The target was the immunity protein Imm1 from Planctomycetota, or possibly one domain of it. The binding site lay mostly across its strands and adjoining loops, a surface that mixed acidic side chains with aromatic and aliphatic ones.

Target sequence: MKIDDLSGSAETDDAAQIANRLRTIRVDRYGAFHISGDRDLPYISAHFNGDIAYIHYFTADDHPGFHPTDMAPPGCPDDVHFLNTDGSEAGAIDMPASTLVDAETAIHAILEFAATGDMPQSIQWFEL

The starting design was a 64-residue, arginine-rich minibinder that met this surface with two helices.

Starting sequence: MRRRRFTRREFERIRFLLRVIYFAFAFFDRLRRGGATSNEIRLARKQFRHAIRALRYIRRFLRR

A model of the two together, with the target as the first chain:
């Protein structure tokens, strides 16, 4: 698996290494990651704000992918703010809670993807 | 039928994808102004492809 983030690119199948990057490579509380195999597809795009994440799973060039549904963590605000990939306010956005998961759920899903190369089964996916 | 009405679900899909597109293009526009690290450029390319996929869907969807 290949993981791209602000600290660089890592090619690894080590679950501990992947999870450590996902938890620690942040600007303040914000993180951004691209996780893929050897091919351009499939991949997960993941963004973090502290303990909340949004993830977008893409399978094919002509398909808009999948996002989580009905998995928002308890007490999640109606909208959660995400900074851009470099942690800047340029183009920051708010994502609705209905599309979000807690960060550890996102990390678990990414580890499933890294181990199997397939759609994570722990996520309730909404097909776009 | 000649006219298609968007369901609430379809409309929310479009809104989600537009957010994804805006997010990626705003980052790309920031990097265009200079000072980007090689890691930022690598991520921006990944996000740009992501946004292009979302945009292709929206264009195809709006045509029908």
């Amino acid at each position: 698996m290949k993981i791209d983030d602000l600290s660089g690119s890592a090619e690894t199948d080590d679950a501990a290494q992947i999870a450590n990057r996902l938890r620690t490579i942040r600007v303040d509380r914000y993180g951004a990651f691209h996780i893929s195999g050897d091919r351009d597809l499939p991949y997960i795009s993941a963004h973090f704000n502290g303990d909340i994440a949004y993830i977008h799973y893409f399978t094919a060039d002509d398909h808009p992918g999948f996002h989580p549904t009905d998995m928002a963590p308890p007490g999640c605000p109606d909208d959660v703010h995400f900074l851009n990939t470099d942690g800047s306010e340029a183009g920051a956005i708010d994502m609705p809670a209905s599309t979000l998961v807690d960060a550890e759920t996102a990390i678990h899903a990414i580890l499933e993807f890294a181990a199997t190369g397939d759609m994570p089964q722990s996520i309730q996916w909404f097909e776009l | 039928m000649r006219r298609r009405r968007f369901t609430r679900r379809e409309f929310e899909r479009i809104r989600f994808l537009l957010r994804v597109i805006y997010f990626a293009f705003a980052f790309f526009d920031r990097l265009r102004r200079g000072g980007a690290t090689s890691n930022e450029i690598r991520l921006a390319r990944k996000q740009f492809r992501h946004a292009i996929r979302a945009l292709r869907y929206i264009r195809r969807f709006l045509r029908r």

Every structure here, and every gain, loss or tie, was estimated by computation and not measured. Each trial was made on the best design so far, which I call the baseline, and edits always refer to binder residues.

Trial 1 was R13K/F23M, both in helix 1. R13 had rested against target L128, and F23 against target H47, L83, N84 and I93. Computed binding went up, and the pair became the baseline. K13 reached target F126 as well as L128. M23 kept H47, N84 and I93, traded L83 for F82, and made a backbone hydrogen bond with N84. A flexible methionine may have fitted this partly polar patch better than a rigid ring, though either edit could have supplied the gain.

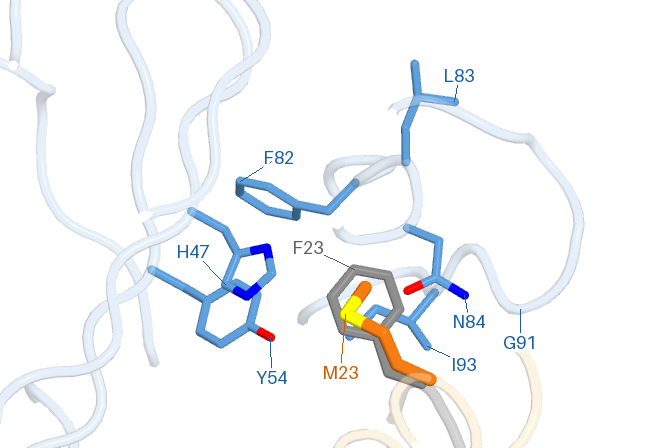
F23M near target H47, F82, L83, N84 and I93, with the old side chain gray, the new one orange and target residues blue. Throughout, dashed lines are the polar contacts of just the one model drawn; the text follows the consensus of the predictions, so the two can differ.

Trial 2, R53K, changed a helix 2 arginine that touched target L41 and F58, hydrogen-bonded to Y43 and formed a salt bridge with D61. The edit was predicted to weaken binding and was dropped. Lysine still lay against F58 and D61, but made neither the hydrogen bond nor the salt bridge, and binder H50 also lost its bond to target Y43. In these surroundings, arginine's broad guanidinium group seemed better able to serve several partners at once.

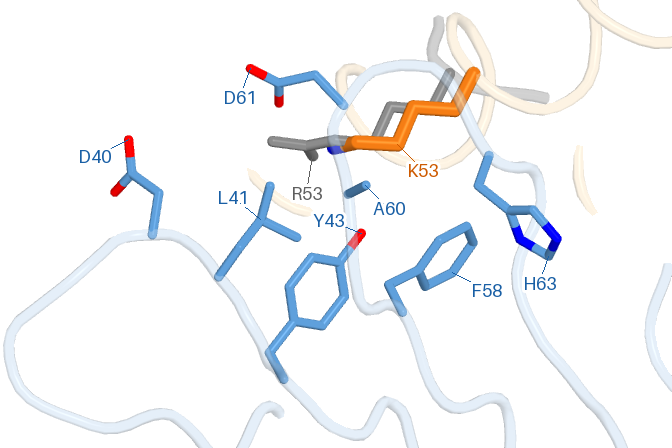
R53K with target L41, Y43, F58 and D61.

Trial 3 made the same swap in helix 1, R30K, where the arginine leaned on target D86 and paired with its charge. The modelled interaction got weaker, so R30 stayed. Lysine preserved both interactions, and only a distant salt bridge, from binder R56 to target D61, disappeared. The local contacts did not explain the loss.

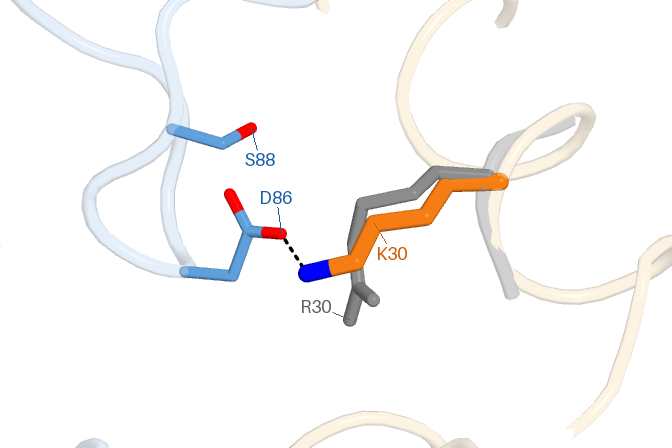
R30K beside target D86 and S88.

Trial 4 was H50E, in the middle of helix 2. The histidine had hydrogen-bonded to target Y43 and H56 and sat against F58. The calculation favored the edit, and it was carried forward. Glutamate kept the F58 contact and bonded to target S45 instead, while binder K13 picked up a hydrogen bond to the backbone of target E127. Carboxylates are good acceptors for hydroxyl groups, which may be why an acid suited this spot on an otherwise rather acidic target.

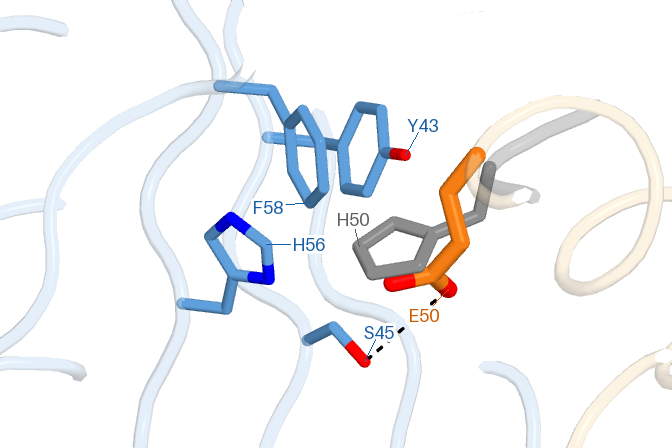
H50E among target Y43, S45, H56 and F58.

Trial 5 combined Y22W/E40W. Y22 had lain over target G91 and I93, while E40 sat close to the like charge of target D86. The result was a large predicted loss, and both edits were discarded. The variant could not be placed on the target with confidence, so there were no new contacts to read. One or both tryptophans may have been too bulky, outweighing any relief from charge repulsion.

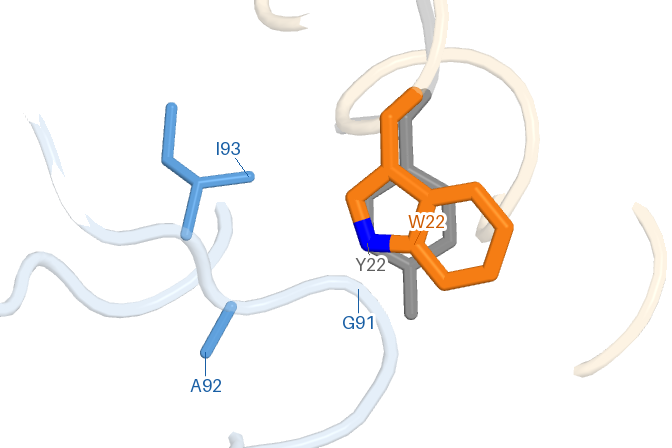
Y22W at target G91, A92 and I93.

Trial 6 was L43M/Y57F, both in helix 2. L43 had nestled among target D4, D5, L6 and T85, and Y57 against target P64. This pair was predicted to strengthen binding and joined the baseline. M43 gave up L6 but reached target F33, and F57 added target L128 to its P64 contact. Both changes plausibly improved the nonpolar fit, one through a longer, unbranched chain and the other by shedding a hydroxyl, but their shares could not be separated.

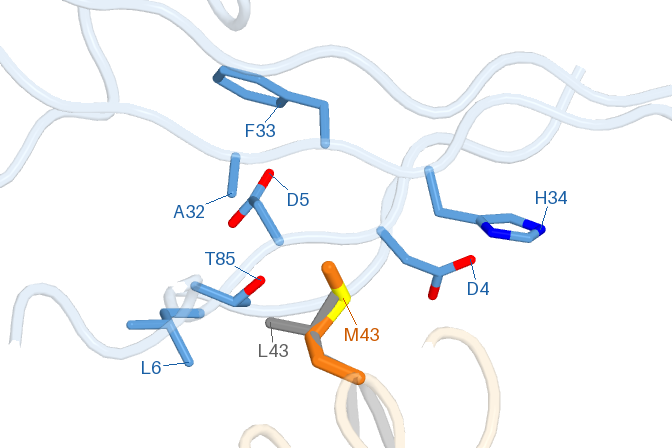
L43M with target D4, D5, L6, F33 and T85.

Trial 7 brought together M23Q/N39D/R42L/F57L. M23 had contacted target N84 and I93, and N39 had bonded to the backbone of target L6 and S7. R42 had a salt bridge to target D4 and bonds to the backbone of D5 and G8, while F57 covered target P64 and L128. Computed binding fell sharply, and the baseline stood. No reliable model of the complex emerged. Removing a positive charge and adding a negative one near the target's acidic first strand could have hurt, as could the changes to either hydrophobic contact.

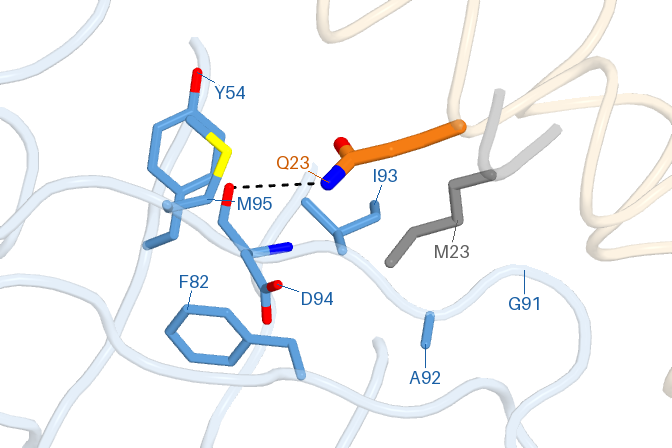
M23Q near target Y54, F82, I93 and M95.

Trial 8 was the single edit K13I. The lysine had stretched along target F126 and L128 and hydrogen-bonded to the backbone of E127. The calculation strongly disfavored isoleucine, and K13 was retained. I13 still touched both hydrophobic residues but had no way to make the hydrogen bond, and binder R19 lost touch with target I93. This suggested that the position was best served by a long chain ending in a donor.

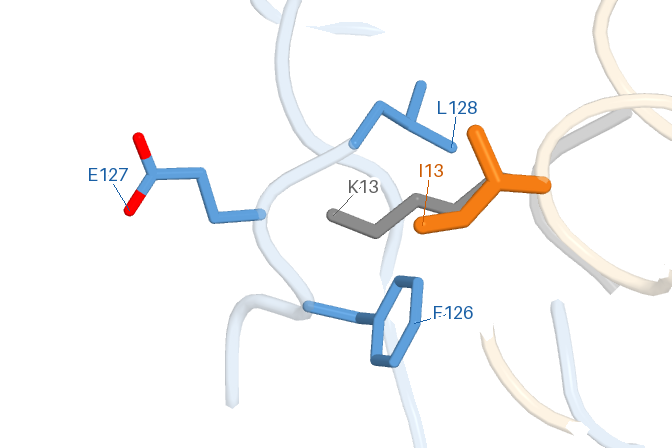
K13I against target F126, E127 and L128.

Trial 9 was F16Y/N39Q/R42L/E50D. F16 had been surrounded by target H56, H67, M95, T99 and L128. N39 and R42 held the target's N-terminal stretch from D4 to G8, and E50 bonded to target S45 beside Y43 and F58. Predicted binding was essentially unchanged, so nothing was adopted. Y16 added a hydrogen bond to target H56, Q39 bonded to target S9 and the backbone of D5 and G8, and D50 bonded to both Y43 and S45. L42 merely rested on D4, without arginine's polar links. Gains and losses may have cancelled.

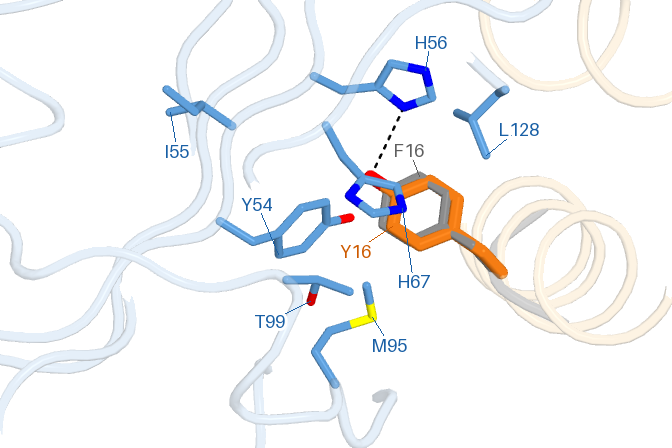
F16Y amid target H56, H67, M95, T99 and L128.

Trial 10 took just F16Y/N39Q, again replacing the phenylalanine beside target H56 and M95 and the asparagine bonded to the backbone of target L6 and S7. Computed binding went down, and the pair was set aside. The new side chains made the same hydrogen bonds as in trial 9, but binder F27 lost target N84, and R42 lost its bond to the backbone of target D5. Extra hydrogen bonds were evidently no guarantee of a better design. The comparison also implied that R42L, E50D or both had offset this pair's cost in trial 9.

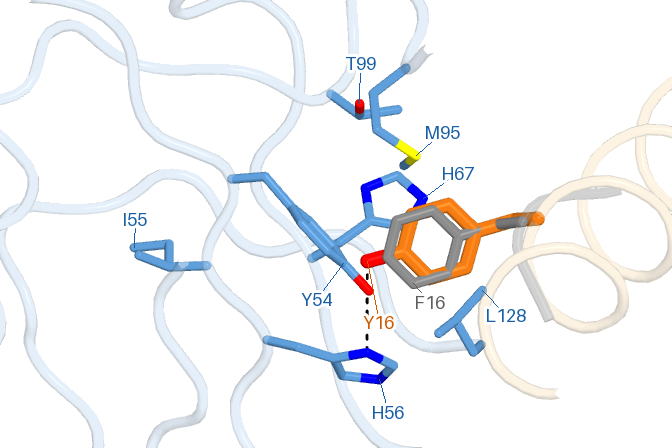
F16Y with target Y54, H56, H67, M95 and L128.

Trial 11, R9V, shortened a helix 1 residue whose only partner was target F126. The calculation scarcely distinguished it from the baseline, which kept R9. Valine touched F126 too, so this peripheral contact apparently needed neither length nor charge.

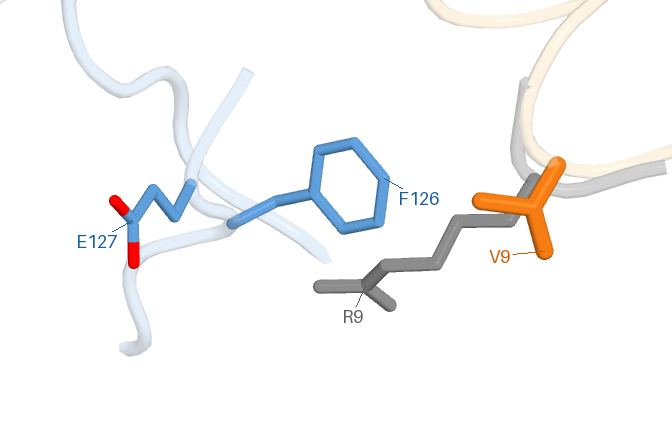
R9V next to target F126 and E127.

Trial 12 was L17F, at a leucine tucked against target P64 and L128. The modelled interaction became much weaker, and the edit was rejected. Phenylalanine had the same partners, but its neighbors suffered: binder F16 lost target T99, and R19 lost its packing against target I93 and M95. The larger ring probably propped this part of helix 1 away from the surface.

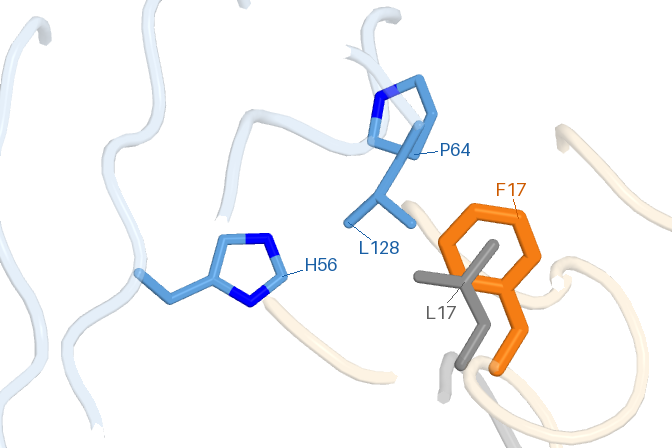
L17F with target H56, P64 and L128.

Trial 13 combined K13R/N39D/M43Q/F57L. K13 had gripped the target's C-terminus, N39 the backbone of target L6 and S7, M43 the patch around target F33 and T85, and F57 target P64 and L128. A large predicted loss followed, leaving the baseline as it was. The variant's placement was too uncertain to interpret. It shared N39D and F57L with trial 7, which made those edits suspects without isolating either, and M43Q also made a hydrophobic contact polar.

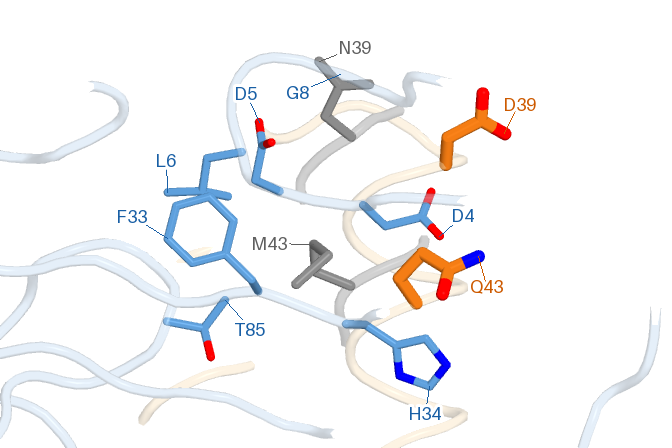
M43Q and N39D near target D4, D5, L6, F33 and T85, with the variant laid onto the earlier design's pose.

Trial 14 was F16Y/K46H/E50D/R53K. F16 had sat in its pocket by target H56 and M95, and K46 had touched target H34 and formed a salt bridge with D4. E50 had bonded to target S45, while R53 bonded to target Y43 and paired with D40 and D61. The set gave a predicted gain and became the baseline. Y16 extended to target Y54, H46 hydrogen-bonded to D4 while staying against H34, and D50 bonded to both Y43 and S45. K53 lacked the salt bridges but bonded to Y43, which it had not done in trial 2. Perhaps lysine fitted better beside aspartate than beside histidine at position 50, although no single edit could be credited.

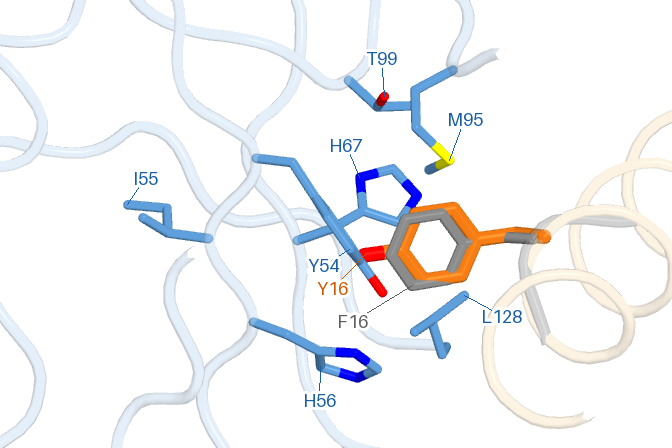
F16Y within reach of target Y54, H56, H67, M95 and T99.

Trial 15, M43D, replaced the methionine lying among target D4, D5, A32, F33 and T85. It was predicted to weaken binding greatly, and M43 stayed. Aspartate kept only T85, to which it hydrogen-bonded, and binder K13, M23 and F27 each lost an interaction. Binder R42 regained its salt bridge to target D4, but that did not compensate. A short acid probably left the nonpolar patch unfilled while bringing negative charge close to target D4 and D5.

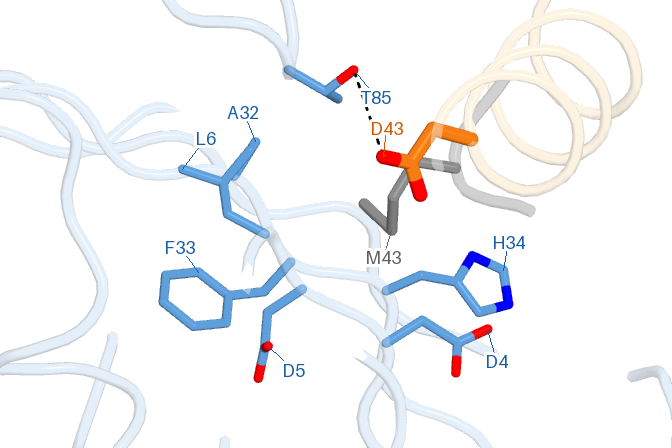
M43D near target D4, D5, A32, F33 and T85.

Trial 16 was R19Y/F27Y/R42Q/M43F. R19 had lain across target I93 and M95 and bonded to the backbone of D94, and F27 had covered target N84, T85 and D86. R42 had rested on target D4, with M43 in the patch beside it. Computed binding dropped steeply, and none of the edits was kept. Y19 retained only M95, Y27 shifted to target L6, H47 and L83, Q42 only grazed the target, and F43 lost T85. Binder M23 also came away from target N84. The added bulk may have dislodged the binder from the N84–D86 loop.

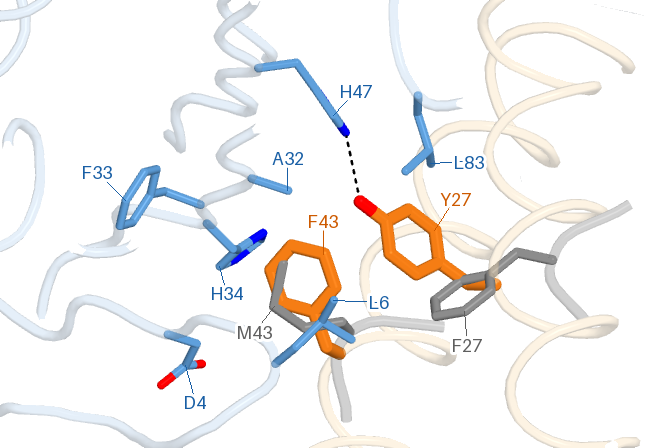
M43F and F27Y with target D4, L6, F33, H47 and L83.

Trial 17 paired R30K/R49E. R30 had its salt bridge to target D86, whereas R49 only brushed target Y43. Computed binding held about level, and the baseline was kept. K30 maintained the salt bridge and touched target S88 and A90, while E49 remained marginal. Position 49 seemed to tolerate a charge reversal, though since R30K alone had been disfavored on an earlier baseline, opposing effects could not be excluded.

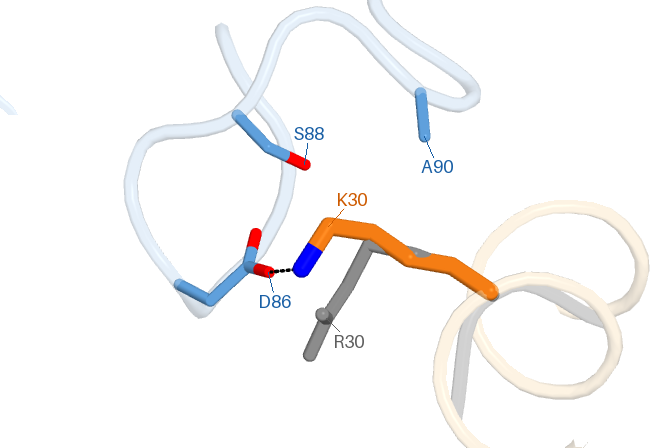
R30K by target D86, S88 and A90.

Trial 18 was Y22L, at a tyrosine that by then touched only target G91. There was no clear predicted gain or loss, so Y22 remained. Leucine covered the same glycine, suggesting that this shallow contact did not require an aromatic ring.

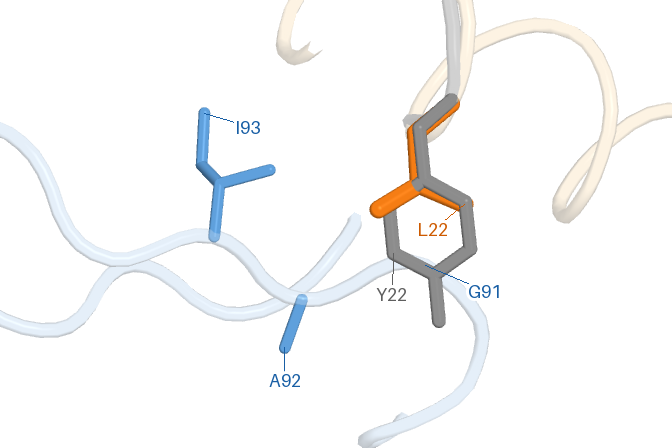
Y22L over target G91, A92 and I93.

Trial 19 was K13V/F27Y/R49Y/K53L. K13 had bonded to the backbone of target E127, F27 had covered the target's N84–D86 loop, R49 had skimmed target Y43, and K53 had hydrogen-bonded to that tyrosine. The calculation disfavored the combination, and it was not carried forward. Y27 kept the loop contacts, and Y49 settled against target L41 and Y43 and bonded to D61. V13 and L53 kept their packing but lost their hydrogen bonds. Those losses may have outweighed the new contacts, in line with K13I in trial 8.

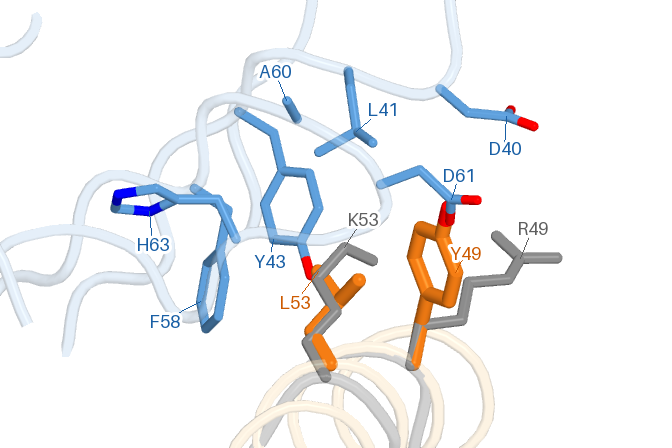
K53L and R49Y with target L41, Y43, F58 and D61.

The best design overall was the one from trial 14, which differed from the start by R13K/F16Y/F23M/L43M/K46H/H50D/R53K/Y57F. It was predicted to bind far more strongly than the starting design, and its interface was modelled with confidence.

Final sequence: MRRRRFTRREFEKIRYLLRVIYMAFAFFDRLRRGGATSNEIRMARHQFRDAIKALRFIRRFLRR

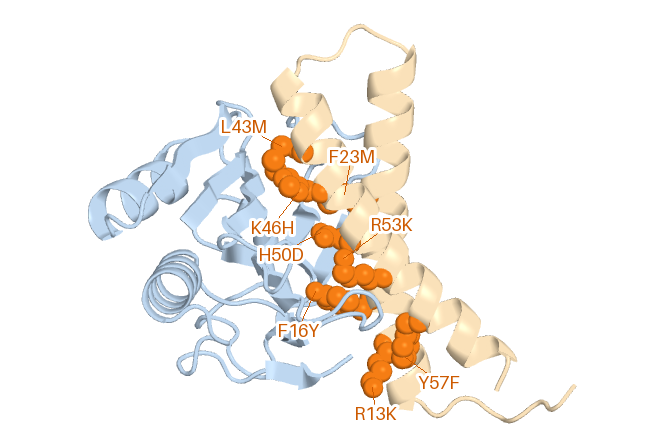
The whole final complex, with the target pale blue, the binder pale orange and the side chains that differ from the start shown as orange spheres.

For helix 1, the predictions favored lysine at binder position 13, lying along target F126 and L128 and bonding to the E127 backbone. They favored an aromatic ring at 16 near target H56 and M95, and leucine over phenylalanine at 17 against target P64. The best design also had R19 on the target D94 backbone, M23 and F27 on the loop around target N84, and R30 paired with target D86. Positions 9, 22 and probably 49 had more latitude.

For helix 2, they favored a flexible hydrophobic residue at 43 against target F33 and T85, an acid at 50 facing target Y43 and S45, and a basic residue at 53 that could bond to Y43. N39 on the target L6–S7 backbone, H46 by target D4 and F57 on target P64 completed that side, though these were only varied in combinations. The edits to avoid, by these predictions, were branched hydrophobics at 13, extra bulk at 17 and an acid at 43, along with the combinations carrying Y22W/E40W or N39D/F57L.